The starting design was a nanobody modelled against Elongator complex protein 5 from Marasmiineae, with its CDR3 loop lying across a helical face of the target. All structures and outcomes described here came from computation, and none was measured. Residues are numbered sequentially along each chain shown, not by an antibody scheme.

Target sequence: MFSPFDLPIPISILITDELSSPADFALHQYLISHIKEKKNSLQIVLSVSEGLTRWQSISAKSNIDLPKQIAAETFHLIDVTSALESDKVASGSTPPSPFHALYEQIVSLFEKNKAAGRDSDALVILDDISSLEWVGYSASDLCRLCRALRALCLKNQATLIIRHHLVQTSGEMDPLFRHLHALCMYHLDVQPLTSGRSGAVSGQIALHPGPNAFSTLPSLVKVRSRSAALQYRLTDGNAVFFERGSSRGVL

Starting design: ELQLVESGGGLVQAGGSLTVSCAASGSTDNILVMGWSRQAPGKERELVAEIQSTGRTRYADTVKGRFTISRDNAKNTLYLQMNSLKPEDTAMYYCAAITFDSTNWEESYYWGQGTQVTVSG

Modelled complex:
């Protein structure tokens, strides 16, 4: 499914990036690929800070009419911050998680999709979990949310993509990263160039298998360590991937 | 709480076939994934096959094409049909399950006691 690694779906993917090499291009390419290859499938974007206009603009460059997908009820963007504020107002009791209402909203979308006779592979994107941590949600609550999302996606034949920003903090292992890495089947590792940015290369990407026993069954996916990472160059709304020392794309 | 009980192991000649079973009881509605692992003497436990609650299956490369995992939801029973058995398939075969309770958002892992499969010849 997802270039350049042709990941088998449904799966769970952790995407990590840094400020100097943002991975939003990968999220966009994966959404577009899913819409094009899985006709009438459900896509849900859980967005923390971005609005629909950005997603529409990028999708239009690939001839995807998101307004049409929304009218067909096959694409949904949920503003996570707005959903959490509505839960506080509407709930008079203490829920088991601050994300309970968000979770139930996603359950409702899956149920509506099944009722419409659309029982195909679905996609759920969380962009991004680091922004929720930054505004004050505990790593424990965020890990519980991600485990609940994974369980929901497994029950509904859905792919789960979680974006997490890596921040350098005195060399300590990021506790949230550790939990997410164990949760997901694969880790897409987006990094800057070691020597900084060059005019022809925007960054590099590697693919690691997750450590979980049920997520680590042998597969035909060709993983790539950091030492064998692909390089990429961002173009107008897309990326071209290539081997180190080559200007030709590997797609 | 979930309980897993394997059965159907035994001695079989190389090239033969065998089916092992795993009966699940207790909180079976919470099962996300079931699978088979195996452990040969002196070796680490390895995953063999899994089946998701949706019916989607995955296999280790060493058994792909020879083994088939299936689940009978009415009986809450997991099966592993093993064909073209080799001496290298000799191991204790363990049933496993992952559950998620959507009420309290708790994930749990369960293992059975195992059933011995021995391939001679």
């Amino acid at each position: 499914m997802f270039s350049p690694f042709d990941l088998p779906i449904p799966i769970s993917i952790l995407i990590t990036d840094e400020l100097s090499s943002p991975a939003d291009f990968a999220l966009h390419q994966y959404l577009i690929s899913h819409i094009k290859e899985k006709k009438n499938s459900l896509q849900i974007v859980l967005s923390v800070s971005e609005g629909l206009t950005r997603w529409q603009s990028i999708s239009a460059k690939s001839n995807i009419d998101l307004p049409k997908q929304i009218a067909a009820e096959t694409f949904h963007l949920i503003d996570v911050t707005s959903a959490l504020e509505s839960d506080k107002v509407a709930s008079g009791s203490t829920p088991p998680s601050p994300f309970h209402a968000l979770y139930e909203q996603i359950v409702s979308l899956f149920e509506k999709n099944k009722a419409a006779g659309r029982d195909s592979d679905a996609l759920v994107i969380l962009d991004d979990i680091s922004s929720l941590e930054w505004v004050g949600y505990s790593a424990s609550d965020l890990c519980r949310l991600c485990r609940a999302l994974r369980a929901l996606c497994l029950k509904n034949q859905a792919t789960l993509i979680i974006r997490h920003h890596l921040v350098q903090t005195s060399g300590e292992m990021d506790p949230l990263f550790r939990h997410l890495h164990a949760l997901c089947m694969y880790h897409l590792d987006v990094q800057p160039l070691t020597s900084g940015r060059s005019g022809a290369v925007s960054g590099q990407i590697a693919l690691h298998p997750g450590p979980n026993a049920f997520s680590t069954l042998p597969s035909l996916v060709k993983v790539r360590s950091r030492s064998a990472a692909l390089q990429y160059r961002l173009t107008d709304g897309n990326a071209v991937f290539f081997e180190r020392g080559s200007s030709r794309g590997v797609l | 709480e979930l309980q897993l009980v394997e059965s159907g192991g035994g001695l079989v000649q190389a090239g033969g076939s065998l089916t092992v079973s795993c009966a699940a009881s207790g909180s079976t509605d919470n099962i996300l994934v079931m699978g088979w692992s195996r452990q040969a003497p002196g070796k680490e436990r390895e995953l063999v096959a899994e089946i998701q609650s949706t019916g989607r299956t995955r296999y280790a490369d060493t058994v792909k094409g020879r083994f088939t995992i299936s689940r009978d939801n009415a009986k809450n029973t997991l099966y592993l049909q093993m064909n073209s058995l080799k001496p290298e398939d000799t191991a204790m075969y363990y049933c496993a399950a992952i559950t998620f309770d959507s009420t309290n958002w708790e994930e749990s892992y369960y293992w059975g006691q195992g059933t011995q499969v021995t391939v001679s010849g």

In CDR3, Trp105 nestled among target Ser97, Phe99, His100, Tyr103, Arg144, Leu145 and Ala148. Binder Phe100 covered target Ala148 and Ala151, and binder Glu107 formed a salt bridge with target Arg150. CDR1 and CDR2 met the region around target Leu154 and Lys155, while binder Val33, Leu47, Ala96 and Ile98 gathered around Phe214 in a target loop.

## Mutant 1: Tyr109Phe

After Tyr109Phe in CDR3, the predicted affinity for the target was about the same. Tyrosine had only grazed target Arg150, and phenylalanine made no stable contact, so the hydroxyl appeared dispensable. The starting design remained the parent sequence.

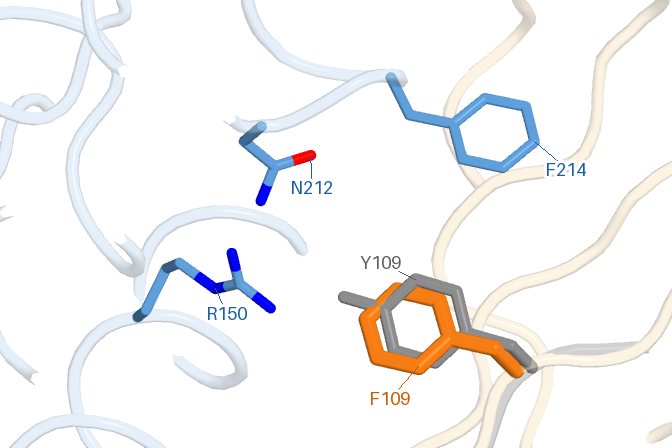
Tyr109Phe, with the old side chain in gray, the new one in orange, and target Arg150, Asn212 and Phe214 in blue. Here and below, any dashes link polar atoms that lie close in one sampled model; the text goes by what most predictions agree on, which may be fewer bonds.

## Mutant 2: Glu107Pro

Predicted engagement of the target by the Glu107Pro mutant waned sharply. Proline removed the charge that paired with target Arg150 and may also have distorted the CDR3 backbone. The mutant could not be placed reliably on the target.

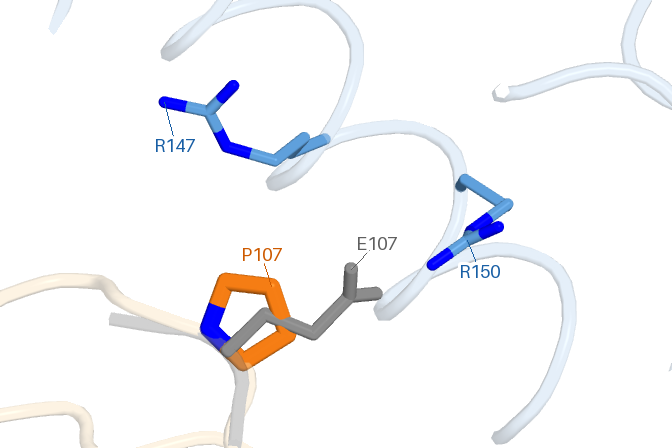
Glu107Pro, laid onto the earlier design's pose, with target Arg147 and Arg150.

## Mutant 3: Thr54Ser

Once Thr54Ser was introduced in CDR2, the modelled interaction persisted essentially unaltered. Threonine had rested against target Lys155 and Gln157, whereas serine kept only Gln157, suggesting that the methyl group contributed little.

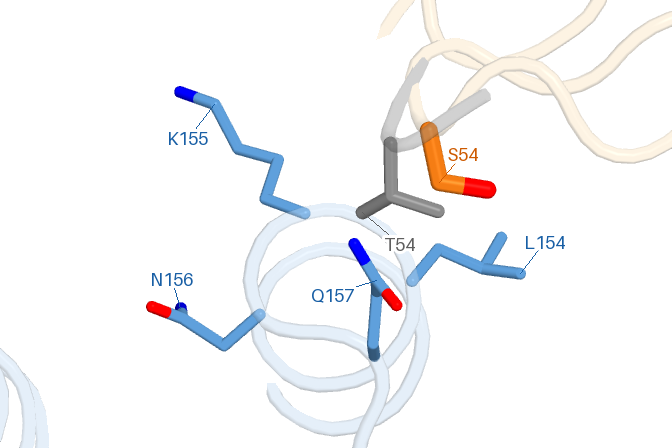
Thr54Ser with target Leu154, Lys155, Asn156 and Gln157.

## Mutant 4: Met34Tyr

With Met34Tyr in CDR1, the computed verdict for binding was no appreciable change. Both side chains merely brushed target Phe214, so the aromatic ring added no firm contact.

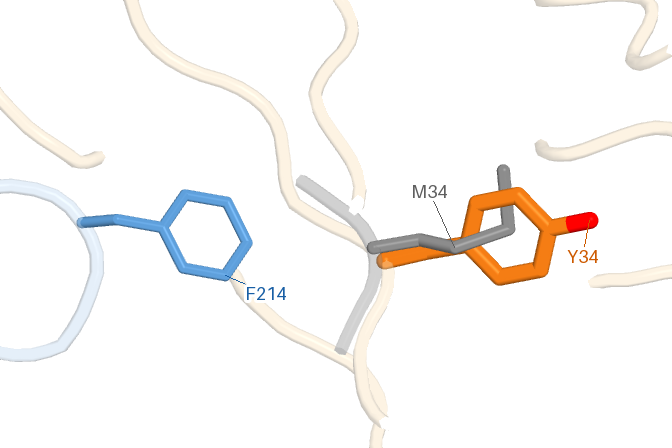
Met34Tyr with target Phe214.

## Mutant 5: Trp105Ile

After Trp105Ile, the predicted affinity was far lower, and no dependable binding arrangement emerged. The broad indole had spanned two target helices, reaching His100 and Tyr103 in one and Arg144, Leu145 and Ala148 in the other. Isoleucine was probably too small to replace it.

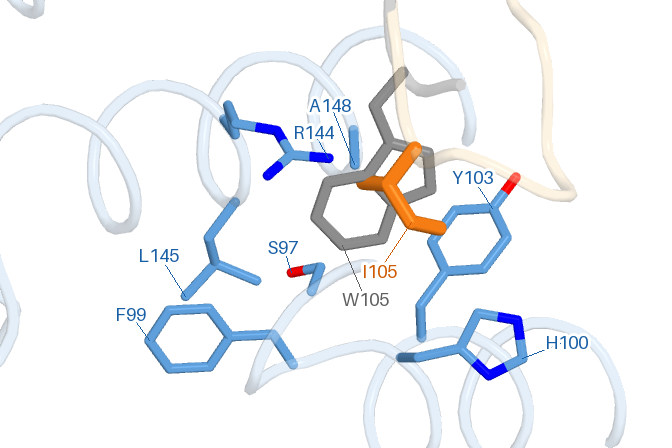
Trp105Ile with target residues including His100, Tyr103, Arg144 and Leu145.

## Mutant 6: Ile98Leu

Predicted engagement by the Ile98Leu mutant intensified. This CDR3 position traded packing against target Phe214 for a light contact with target Arg150, and binder Phe100 gained contact with target Arg147. Leucine matches isoleucine in size but branches farther from the backbone, which may have let the loop settle better against the helix. The mutation was carried into the parent sequence.

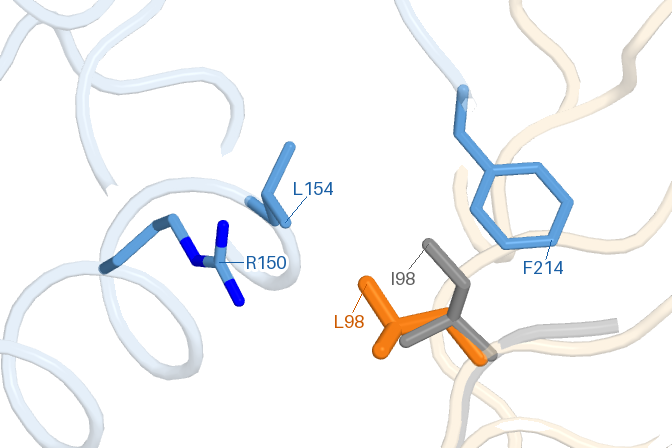
Ile98Leu with target Arg150, Leu154 and Phe214.

## Mutant 7: Leu98Val

Once Leu98Val was introduced, the modelled interaction weakened. The shorter valine lost the light contact with target Arg150. It also restored the beta branching of isoleucine, which may have suited this loop poorly. Leu98 was retained.

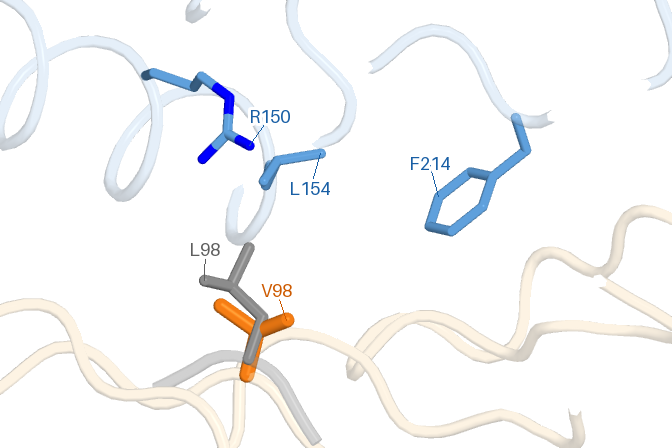
Leu98Val with target Arg150, Leu154 and Phe214.

## Mutant 8: Ala97Phe

For Ala97Phe, the predicted verdict for binding was essentially no change. Neither residue at this position near the base of CDR3 held a contact with the target, so the added bulk apparently went unused at the interface.

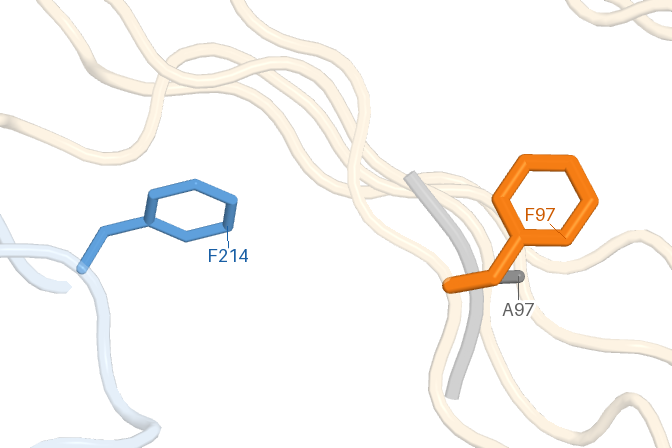
Ala97Phe with target Phe214.

## Mutant 9: Ala96Glu

After Ala96Glu in CDR3, the computed affinity was about the same. Alanine no longer touched the target consistently in this parent sequence, and glutamate found no partner there for its charge.

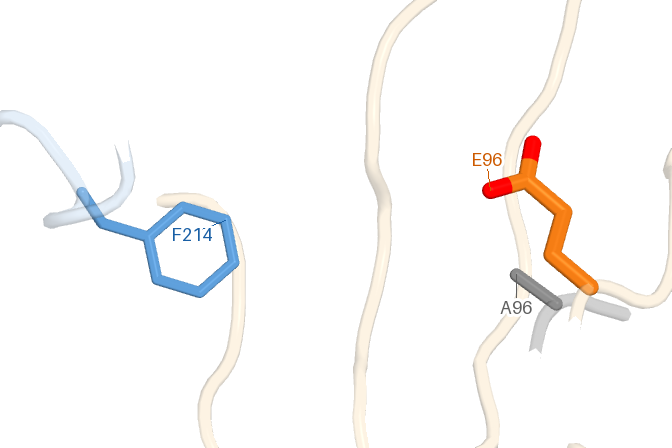
Ala96Glu with target Phe214.

## Mutant 10: Leu98Tyr

Predicted engagement by the Leu98Tyr mutant persisted nearly unchanged. Where leucine had skimmed target Arg150, tyrosine hydrogen-bonded to it and leaned on target Leu154. The contacts did not explain the lack of gain, although tolerance of tyrosine fitted a preference for residues without beta branching. The parent sequence kept leucine.

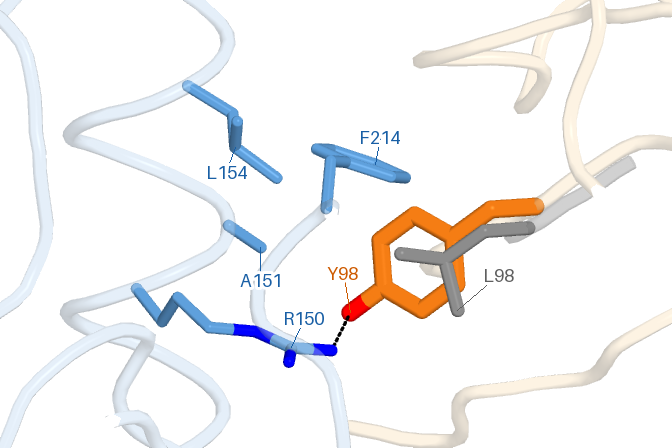
Leu98Tyr with target Arg150, Ala151, Leu154 and Phe214.

## Mutant 11: Glu50Leu

Once Glu50Leu was introduced in CDR2, the modelled interaction stayed much the same. Glutamate had lain at the edge of target Phe214 and Ser215, whereas leucine packed against target Phe214 and Leu217. The binder shifted, bringing its Leu47 and Arg58 onto target Leu217 and its Tyr109 into a hydrogen bond with target Asn212, without net benefit.

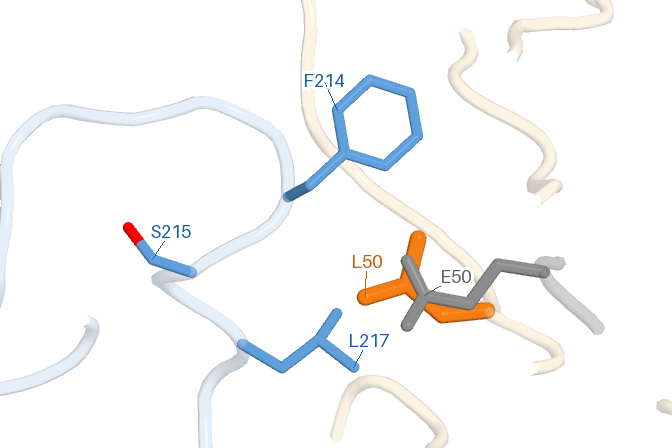
Glu50Leu with target Phe214, Ser215 and Leu217.

## Mutant 12: Trp105Val

With Trp105Val, the predicted verdict for binding was severe impairment. The extensive packing of tryptophan gave way to just a backbone hydrogen bond with target Arg144. The binder repositioned, and its Phe100 lost target Arg147 while gaining target Tyr103. As with isoleucine, a small aliphatic side chain seemed unable to fill the site.

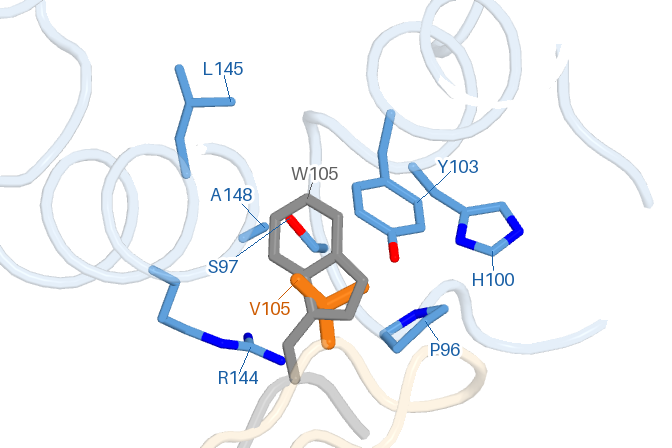
Trp105Val with target residues including His100, Tyr103, Arg144 and Ala148.

## Mutant 13: Glu50Ile

After Glu50Ile, the predicted affinity was about the same. Like leucine, isoleucine replaced glutamate's marginal contacts with packing against target Phe214 and Leu217, and the binder moved. Extra hydrophobic contact with this loop again seemed to count for little, and Glu50 was retained.

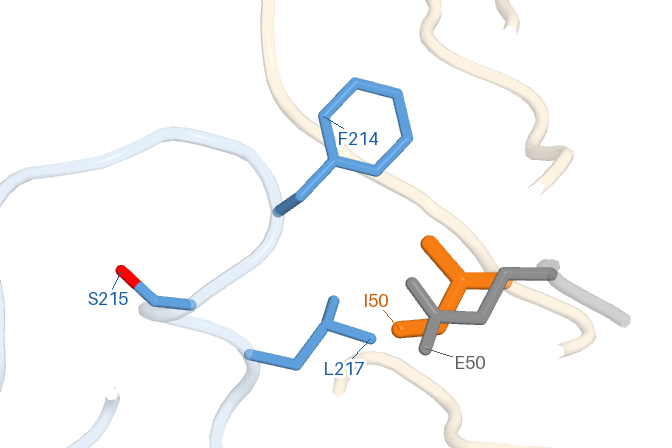
Glu50Ile with target Phe214, Ser215 and Leu217.

## Mutant 14: Leu98Thr

Modelled engagement by the Leu98Thr mutant waned. Threonine lost the contact with target Arg150, and the binder changed position. Isoleucine, valine and threonine had all fared worse than leucine, implicating their shared beta branching more than polarity alone.

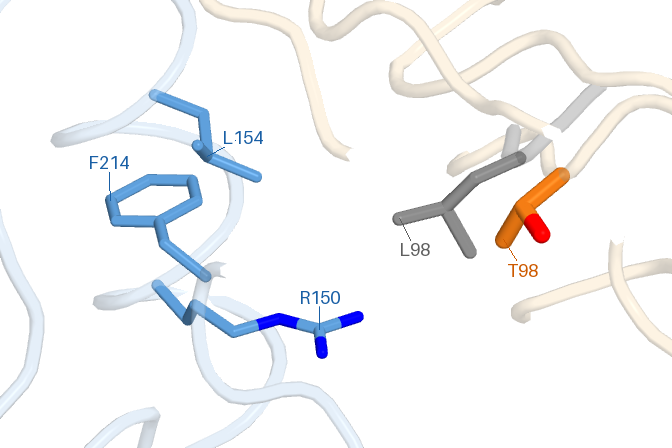
Leu98Thr with target Arg150, Leu154 and Phe214.

## Mutant 15: Glu107Asp

Once Glu107Asp was introduced, the predicted interaction strengthened. In the parent sequence, glutamate had formed salt bridges with target Arg147 and Arg150. Aspartate kept the Arg150 bridge and still packed against Arg147, while neighbouring binder Glu106 gained salt bridges to target Arg144 and Arg147. A backbone hydrogen bond formed between binder Trp105 and target Arg147, and that between binder Asn104 and target Arg144 disappeared. The shorter acid probably fitted the loop more closely to this basic patch. The mutation joined Ile98Leu in the parent sequence.

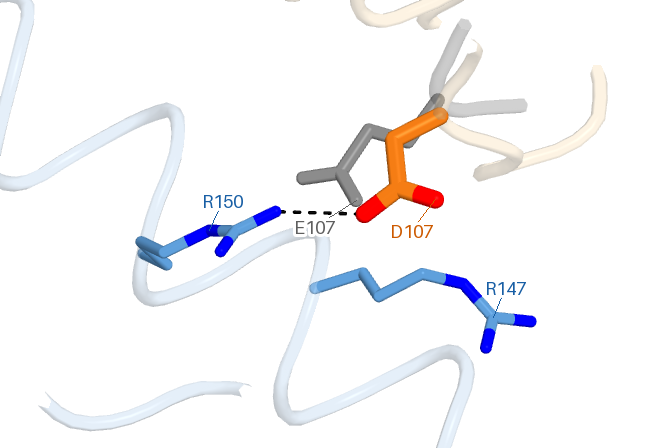
Glu107Asp with target Arg147 and Arg150.

## Mutant 16: Asp107Arg

For Asp107Arg, the computed verdict for binding was severe impairment, and the binder's placement became uncertain. Reversing the charge removed the partner of target Arg150 and probably introduced repulsion from the arginine-rich helix. Asp107 was retained.

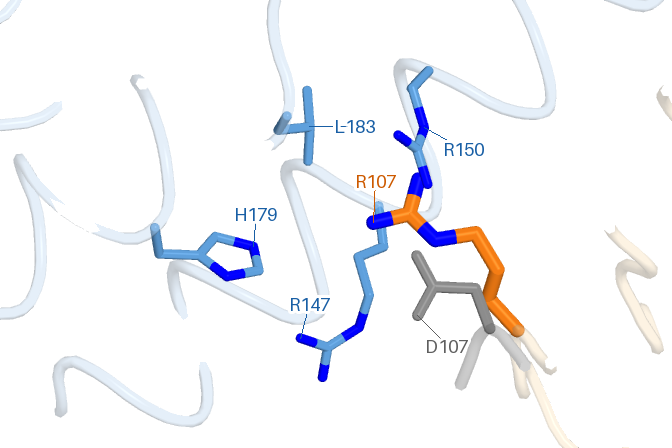
Asp107Arg, laid onto the earlier design's pose, with target Arg147, Arg150, His179 and Leu183.

## Mutant 17: Arg56Val

After Arg56Val in CDR2, the predicted affinity was about the same. Contact moved from target Pro10 to target Gln157, suggesting that a long, charged side chain was unnecessary here. The mutation was not carried forward.

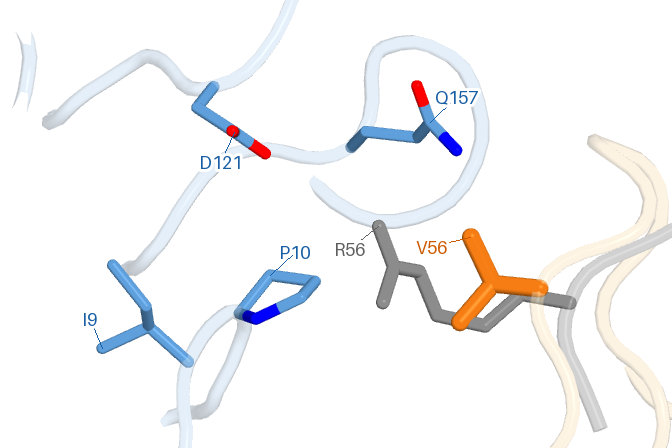
Arg56Val with target Ile9, Pro10, Asp121 and Gln157.

## Design implications

The best design overall combined Ile98Leu and Glu107Asp. It was predicted to bind far better than the starting design, and its interface was modelled with confidence.

Final design: ELQLVESGGGLVQAGGSLTVSCAASGSTDNILVMGWSRQAPGKERELVAEIQSTGRTRYADTVKGRFTISRDNAKNTLYLQMNSLKPEDTAMYYCAALTFDSTNWEDSYYWGQGTQVTVSG

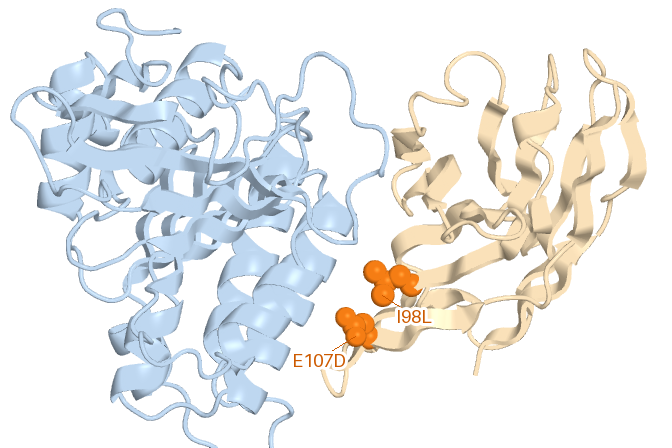
The whole final complex, with the target in pale blue, the binder in pale orange, and the Ile98Leu and Glu107Asp side chains as orange spheres.

The predictions favored an interface carried by CDR3 on the target's helical face. At binder position 105, they favored the large aromatic side chain of tryptophan between the helices bearing target Tyr103 and Leu145. Position 107 called for an acid facing target Arg150, preferably aspartate, which was accompanied by pairing of binder Glu106 with target Arg144 and Arg147. Position 98 did best with leucine or tyrosine, neither of which is beta-branched. Binder Phe100 and Leu32 added hydrophobic packing along the helix, although neither was mutated.

Substitutions at binder positions 34, 50, 54, 56, 96, 97 and 109 made little predicted difference, even when they added contacts around target Phe214. The predictions argued for avoiding small aliphatic residues at position 105, proline or a positive charge at 107, and beta-branched residues at 98.